Scientist: The target is a MoaD/ThiS family protein from Sphingomonas: MERVTSAFEYEGLQMNVRFYGRLADLLGEQMKLDMADCSIGQLRAAIADRHPLARAEILSQRVRACVHDVIAGEDHLVGAGGTVEFFPPVSGG

The starting nanobody, numbered sequentially like the target, is: EVQLQASGGGLVQAGGSLRLSCAASGSTFSTVYWAWYRQSPGKERELVAKSIAGITSYADSVKGRFTISNDAAKNTVDLQMNSLKPEDTAVYYCNALVYDPDSEDFDYEDVWGQGTQVTVSS

Colleague: All the structures and binding effects here are computed, not measured.

Scientist: I'm tempted to drop Tyr33 to Arg from the panel. Would that mean missing a better binder?

Colleague: No, predicted binding declines. Tyr33, in the binder's CDR1, rests against the target's Ala45 and hydrogen-bonds to its Arg55. The variant has no reliable pose, so I can only infer that arginine doesn't make up for those contacts in this sequence.

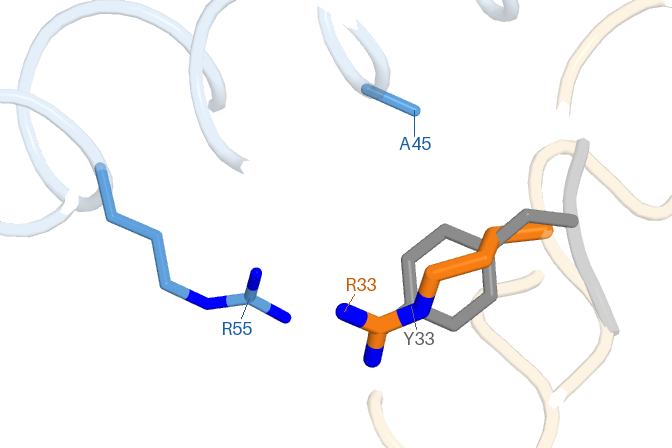
Tyr33 to Arg, laid onto the parent's pose near Ala45 and Arg55, with the old side chain gray, the new one orange and target residues blue. Each close-up shows one of several predicted models, with close polar atoms joined by dashes; some don't hold up in repeat predictions, and the text doesn't count them.

Scientist: Should I order Ser30 to Arg, Tyr33 to Trp, Ile55 to Val and Phe106 to Tyr together? Is that better or worse than the parent sequence?

Colleague: Worse; predicted binding drops. Tryptophan lacks Tyr33's hydroxyl, and valine shortens the CDR2 side chain that meets the target's Met35. Ser30 only grazes the target, and Phe106 bonds through its backbone. With the pose uncertain, no single mutation takes the blame.

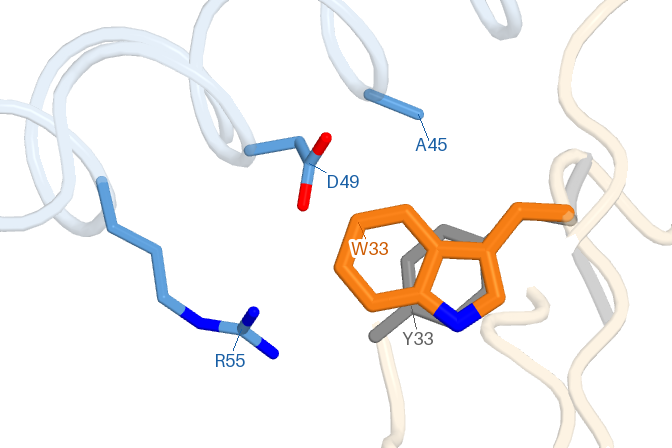
Tyr33 to Trp, with target residues Ala45, Asp49 and Arg55.

Scientist: Evaluate Glu104 to Lys, Tyr108 to Phe and Asp110 to Trp: better binder, worse, or equivalent?

Colleague: A worse binder, as modelled, with no dependable pose. All three sit in CDR3. Glu104 hardly contacts the target, but phenylalanine removes the hydroxyl that Tyr108 offers to the target's Glu74, and tryptophan cannot form Asp110's salt bridge with Arg55. Either loss could matter.

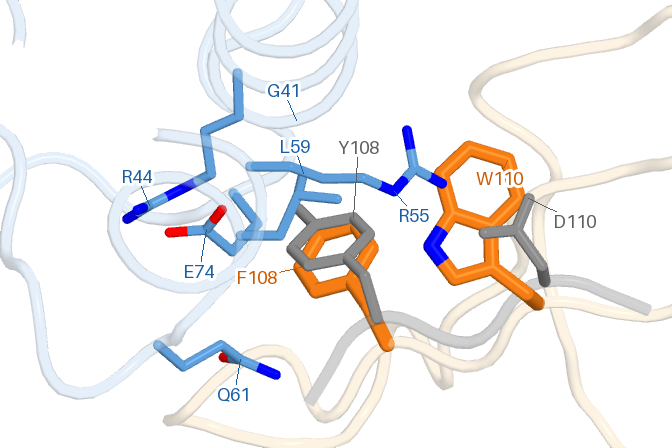
Tyr108 to Phe and Asp110 to Trp, laid onto the parent's pose near target residues Arg44, Arg55, Leu59 and Glu74.

Scientist: Choose one label for Thr31 to Val, Val98 to Ser, Phe106 to Tyr and Asp107 to Asn: beneficial, detrimental, or neutral.

Colleague: Beneficial in the prediction, so this becomes the parent sequence. Tyr106 keeps the backbone hydrogen bond to the target's Gln61, adds packing against Gln61 and Glu74, and hydrogen-bonds to Glu74. Meanwhile, binder position 107 loses its bond to Gln61's backbone, and Tyr33 loses its bond to Arg55. Positions 31 and 98 make no lasting contact before or after. A new hydroxyl meeting a carboxylate is a plausible source of the gain, but it isn't isolated, and Tyr106 also appeared in a design that fared worse.

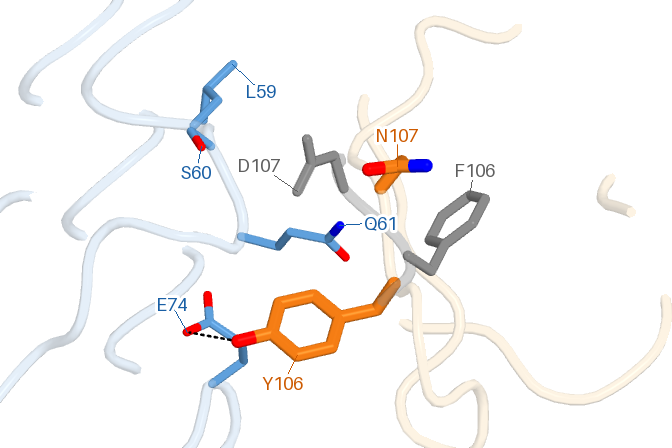
Phe106 to Tyr and Asp107 to Asn, with target residues Leu59, Ser60, Gln61 and Glu74.

Scientist: Could you check whether Tyr108 to His gives the target a stronger partner than the parent sequence?

Colleague: No, a much weaker one is predicted, without a trustworthy pose. Tyr108 lies against the target's Gly41, Arg44 and Leu59 while hydrogen-bonding to Glu74. Histidine is smaller and more polar, and probably cannot both cover that surface and reach the carboxylate.

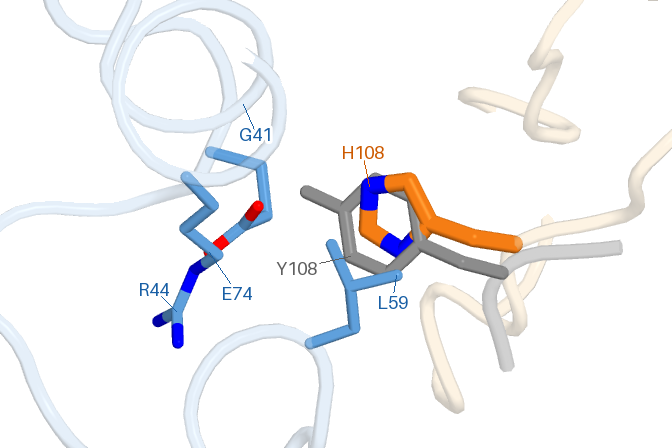
Tyr108 to His, with target residues Gly41, Arg44, Leu59 and Glu74.

Scientist: Would I miss a better binder by dropping the design with Tyr99 to Ile, Pro101 to Leu and Tyr108 to Ala?

Colleague: No, computed binding falls sharply, and the placement is unclear. The binder's Tyr99 leans on the target's Glu74 and hydrogen-bonds to Asp75, which Pro101 only brushes. Isoleucine has no hydroxyl to offer, and alanine strips away Tyr108's ring, so two likely anchors go at once.

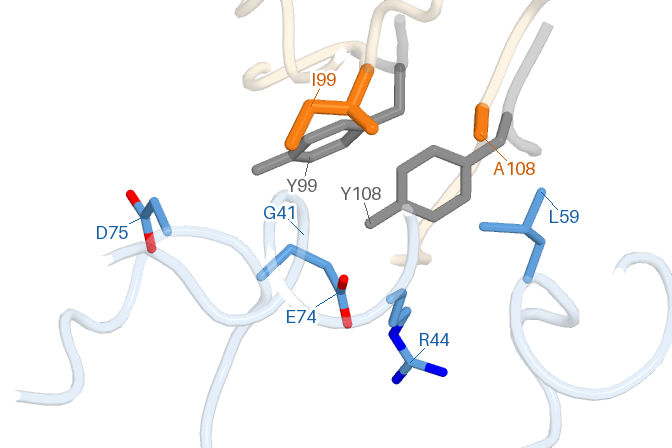
Tyr108 to Ala and Tyr99 to Ile, with target residues Arg44, Leu59, Glu74 and Asp75.

Scientist: I'm considering ordering Ser30 to Thr, Val32 to Ser and Ala53 to Trp. Better or worse than the parent sequence?

Colleague: Far worse, by prediction. The binder's Val32 fits against a target helix at Gly41, Gln42 and Ala45, and Ala53 also meets Gln42. Serine gives up nonpolar surface and tryptophan may crowd the helix, while Ser30 is peripheral. Without a credible pose, these remain guesses.

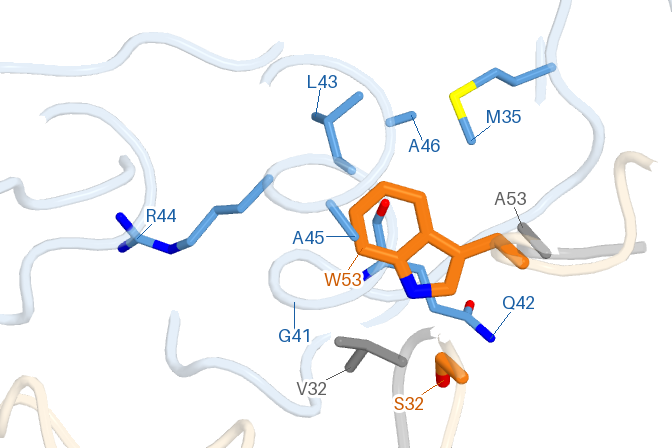
Ala53 to Trp and Val32 to Ser, laid onto the parent's pose near target residues Met35, Gly41, Gln42 and Ala45.

Scientist: How do Leu97 to Tyr, Tyr99 to Phe and Tyr108 to Ile rate: better, worse, or equivalent?

Colleague: Much worse in the model, which cannot place the binder with confidence. Leu97, in CDR3, makes a hydrophobic contact with the target's Leu59, where tyrosine may fit poorly. The other two mutations remove the hydroxyls that bond to Asp75 and Glu74.

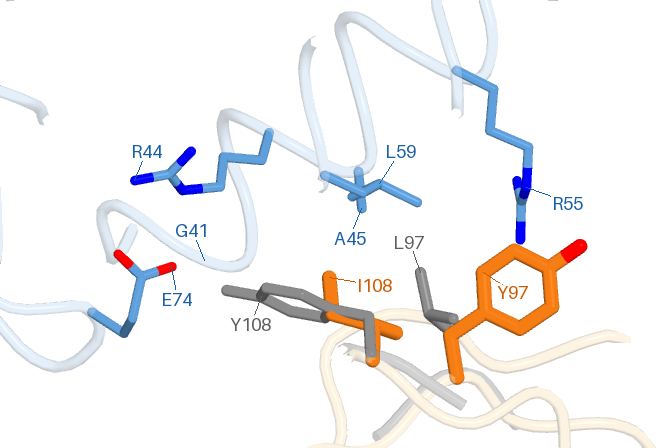
Tyr108 to Ile and Leu97 to Tyr, laid onto the parent's pose near target residues Arg44, Ala45, Leu59 and Glu74.

Scientist: Beneficial, detrimental, or neutral: Gly54 to Asp, Leu97 to Ile, Tyr99 to His and Asn107 to Lys?

Colleague: Strongly detrimental, as computed, and the pose is unresolved. Gly54 and Asn107 have no stable contacts to lose, though new charges could still matter. Isoleucine moves the branch of the side chain facing the target's Leu59, and histidine shortens the reach toward Asp75. Their effects can't be separated.

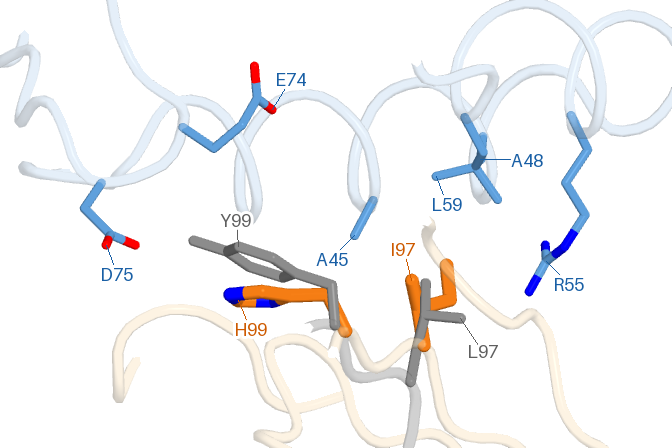
Leu97 to Ile and Tyr99 to His, with target residues Ala45, Leu59, Glu74 and Asp75.

Scientist: Does Leu97 to Met alone give the target a stronger partner?

Colleague: No, predicted binding is far weaker, with no well-defined pose. Methionine is hydrophobic too, but unbranched and more flexible. I infer that the contact with the target's Leu59 depends on leucine's shape as well as its greasiness.

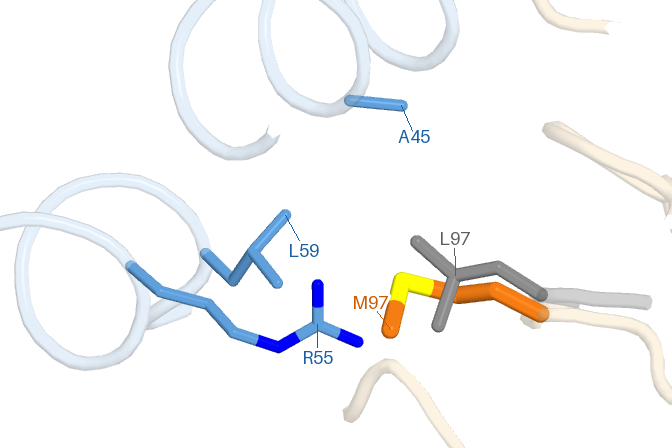
Leu97 to Met, with target residues Ala45, Arg55 and Leu59.

Scientist: I might cut the design with Ala53 to Gly, Tyr99 to His and Tyr108 to Trp. Would I lose a better binder?

Colleague: No, modelled binding declines steeply, and no convincing pose emerges. Glycine removes the methyl group against the target's Gln42, and histidine replaces the tyrosine beside Glu74 and Asp75. Tryptophan keeps position 108 aromatic, but its hydrogen-bond donor sits differently and may miss Glu74.

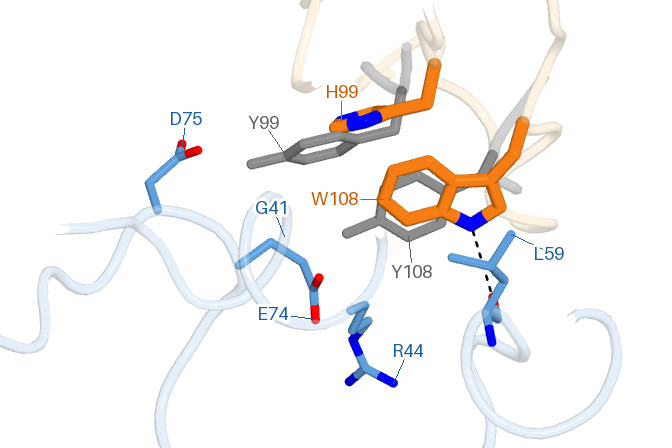
Tyr108 to Trp and Tyr99 to His, with target residues Arg44, Leu59, Glu74 and Asp75.

Scientist: If I order Tyr99 to His, Asp105 to Val and Tyr108 to Val, do I get better or worse binding?

Colleague: Far worse is expected, with the binder's position uncertain. Asp105 only skims the target's Gln61. The likelier cost is replacing both tyrosines that bond to the acidic Glu74 and Asp75 loop, especially as valine is short and cannot hydrogen-bond through its side chain.

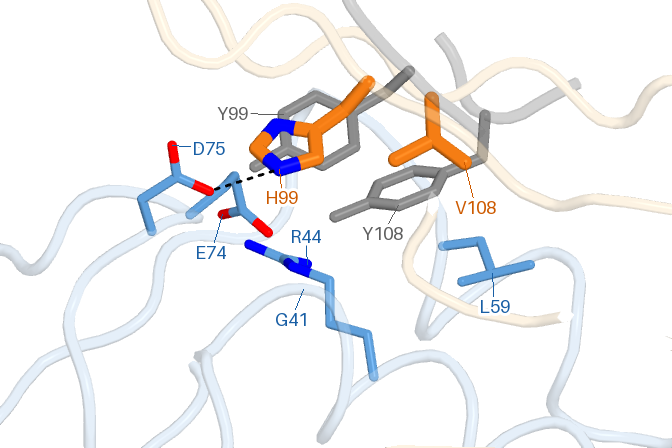
Tyr108 to Val and Tyr99 to His, with target residues Arg44, Leu59, Glu74 and Asp75.

Scientist: Evaluate Tyr33 to Arg on the current parent sequence: better binder, worse, or equivalent?

Colleague: A far better binder in the prediction, and it becomes the parent sequence. Here Tyr33 has only a glancing contact with the target's Ala45, whereas Arg33 packs against Asp49 and forms a salt bridge with it. In CDR2, Ile52 trades contact with Asp49 for Gln42, and Ala53 gains Cys38.

Scientist: Why does the same mutation behave differently now?

Colleague: In the starting design, Tyr33 had a hydrogen bond to the target's Arg55 to lose. In this parent it has none, and Tyr106 may help hold the pose. That is an inference, but it suggests retesting a mutation once the interface around it changes.

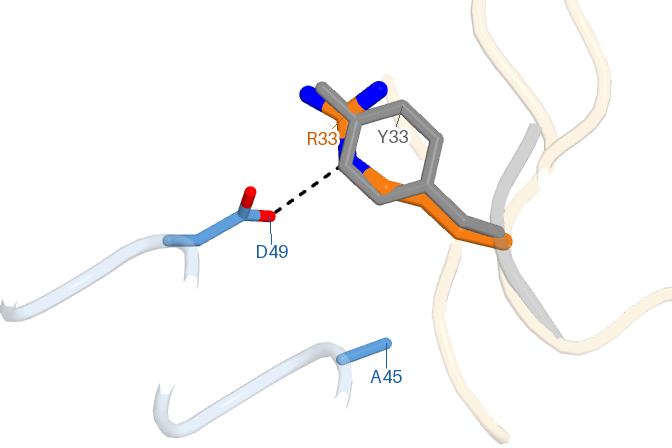
Tyr33 to Arg, with target residues Ala45 and Asp49.

Scientist: Which label suits Leu97 to Ile, Tyr99 to Ile, Glu104 to Lys and Tyr106 to Phe: beneficial, detrimental, or neutral?

Colleague: Heavily detrimental, as predicted, and the pose becomes unreliable. Leu97 now touches the target's Ala45 and Leu59, while Tyr99 and Tyr106 both lie against Glu74. The design reshapes the leucine, removes one ring and takes the hydroxyl off the other. It also reverses the charge at position 104, on the fringe. Any of these could contribute.

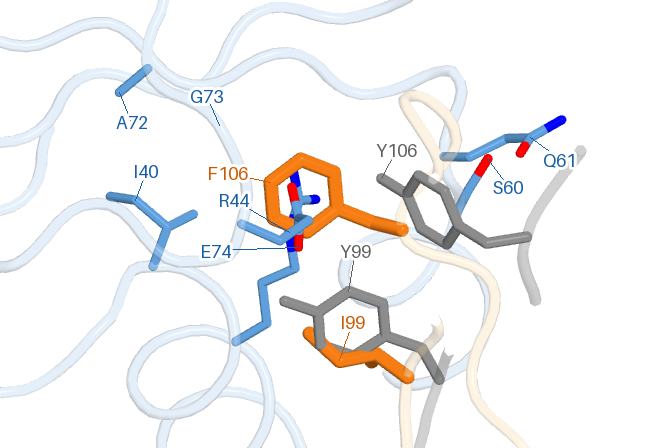
Tyr106 to Phe and Tyr99 to Ile, laid onto the parent's pose near target residues Arg44, Gln61 and Glu74.

Scientist: Could you check whether Val32 to Ala makes a stronger partner?

Colleague: It makes a much weaker one in the computation, with no settled pose. The target's Gly41 and Ala45 have little or no side chain, leaving room on the helix that Val32 occupies beside Gln42. Alanine probably leaves that space underfilled.

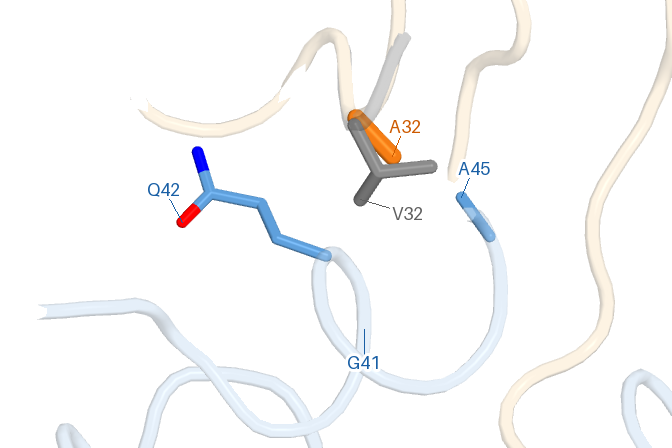
Val32 to Ala, laid onto the parent's pose near target residues Gly41, Gln42 and Ala45.

Scientist: I'm tempted to skip the design with Val32 to Ile, Arg33 to Val, Leu97 to Ile and Tyr106 to His. Would I miss a better binder?

Colleague: No, predicted binding drops a long way, and the pose is in doubt. Valine cannot keep Arg33's salt bridge to the target's Asp49, and histidine shrinks the ring against Gln61 and Glu74. The isoleucines alter two hydrophobic contacts around Ala45, though neither is tested alone.

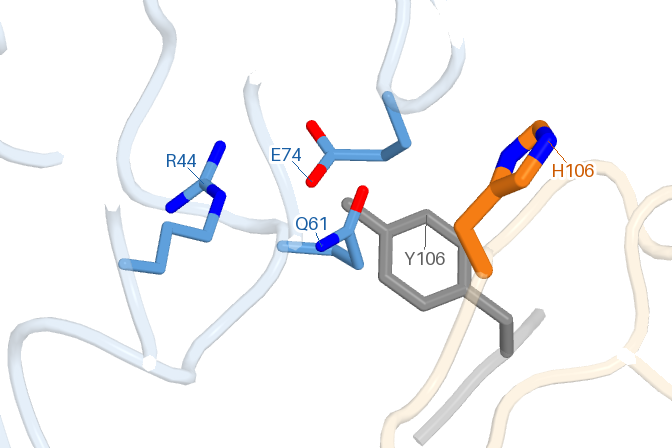
Tyr106 to His, with target residues Arg44, Gln61 and Glu74.

Scientist: I'm deciding whether to order Lys50 to Ser, Pro101 to Ser and Glu104 to Asp. Better or worse than the parent sequence?

Colleague: Better; predicted binding improves, and all three carry forward. Lys50, in CDR2, gives up its salt bridge with the target's Asp49, which serine scarcely reaches. Ser101 and Asp104 make no persistent contact, and Tyr108 loses touch with Gly41. The contacts don't explain the gain. Perhaps Lys50 is redundant once Arg33 pairs with Asp49.

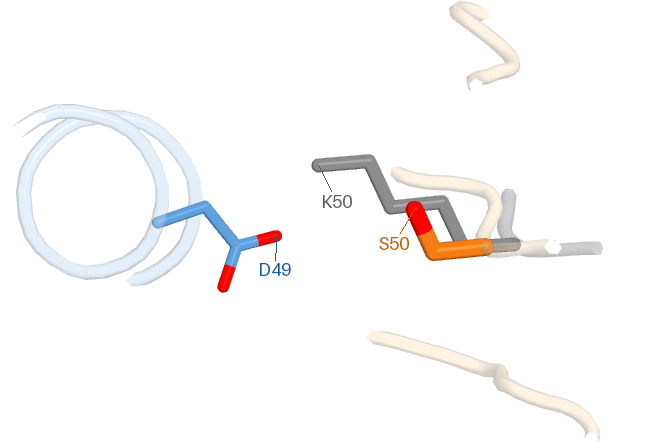
Lys50 to Ser, with target residue Asp49.

Scientist: Evaluate Ile52 to Asp: better binder, worse, or equivalent?

Colleague: A far worse binder, as modelled. The binder's Ile52 covers Gln42, Ala45 and Ala46 on the target's helix. Aspartate swaps that hydrophobic side chain for a negative charge close to the target's Asp49, so repulsion probably adds to poorer packing.

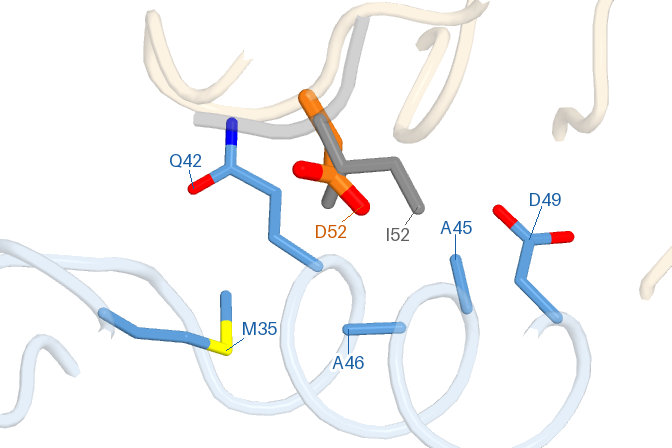
Ile52 to Asp, with target residues Gln42, Ala45, Ala46 and Asp49.

Scientist: Which design comes out best overall?

Colleague: The one carrying Thr31 to Val, Tyr33 to Arg, Lys50 to Ser, Val98 to Ser, Pro101 to Ser, Glu104 to Asp, Phe106 to Tyr and Asp107 to Asn. It has a confidently modelled interface and is predicted to bind far better than the start.

Its sequence is: EVQLQASGGGLVQAGGSLRLSCAASGSTFSVVRWAWYRQSPGKERELVASSIAGITSYADSVKGRFTISNDAAKNTVDLQMNSLKPEDTAVYYCNALSYDSDSDDYNYEDVWGQGTQVTVSS

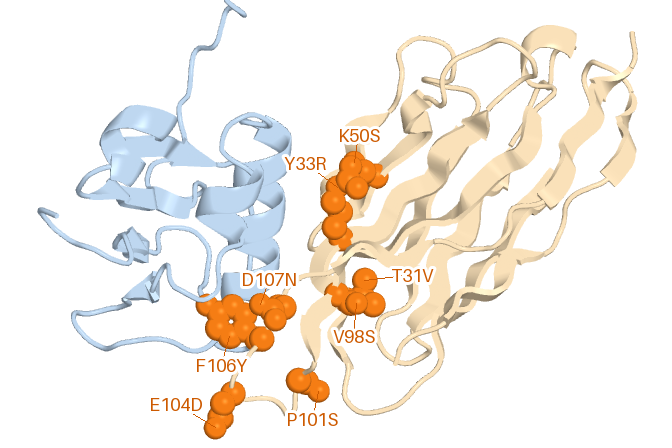
The final complex, with the target pale blue, the binder pale orange and side chains that differ from the start as orange spheres.

Scientist: So what does this target want from a binder?

Colleague: The predictions favor well-fitted hydrophobic side chains against its helices: the binder's Val32 and Ile52 around Gln42 and Ala45, and Leu97 between Ala45 and Leu59. Ala53 and Ile55 extend that surface to the target's Cys38 and Met35.

They also favor tyrosines at binder positions 99, 106 and 108 around the target's Glu74, with the latter two hydrogen-bonding to it and Tyr108 also covering Arg44 and Leu59. Polar partners complete the interface: the binder's Arg33 with Asp49, in the later sequence context, Asp110 with Arg55, and Asp105 with Gln61.

They argue against shrinking Val32, replacing Leu97 or Tyr108 even with similar residues, and putting a negative charge at position 52, beside the target's Asp49.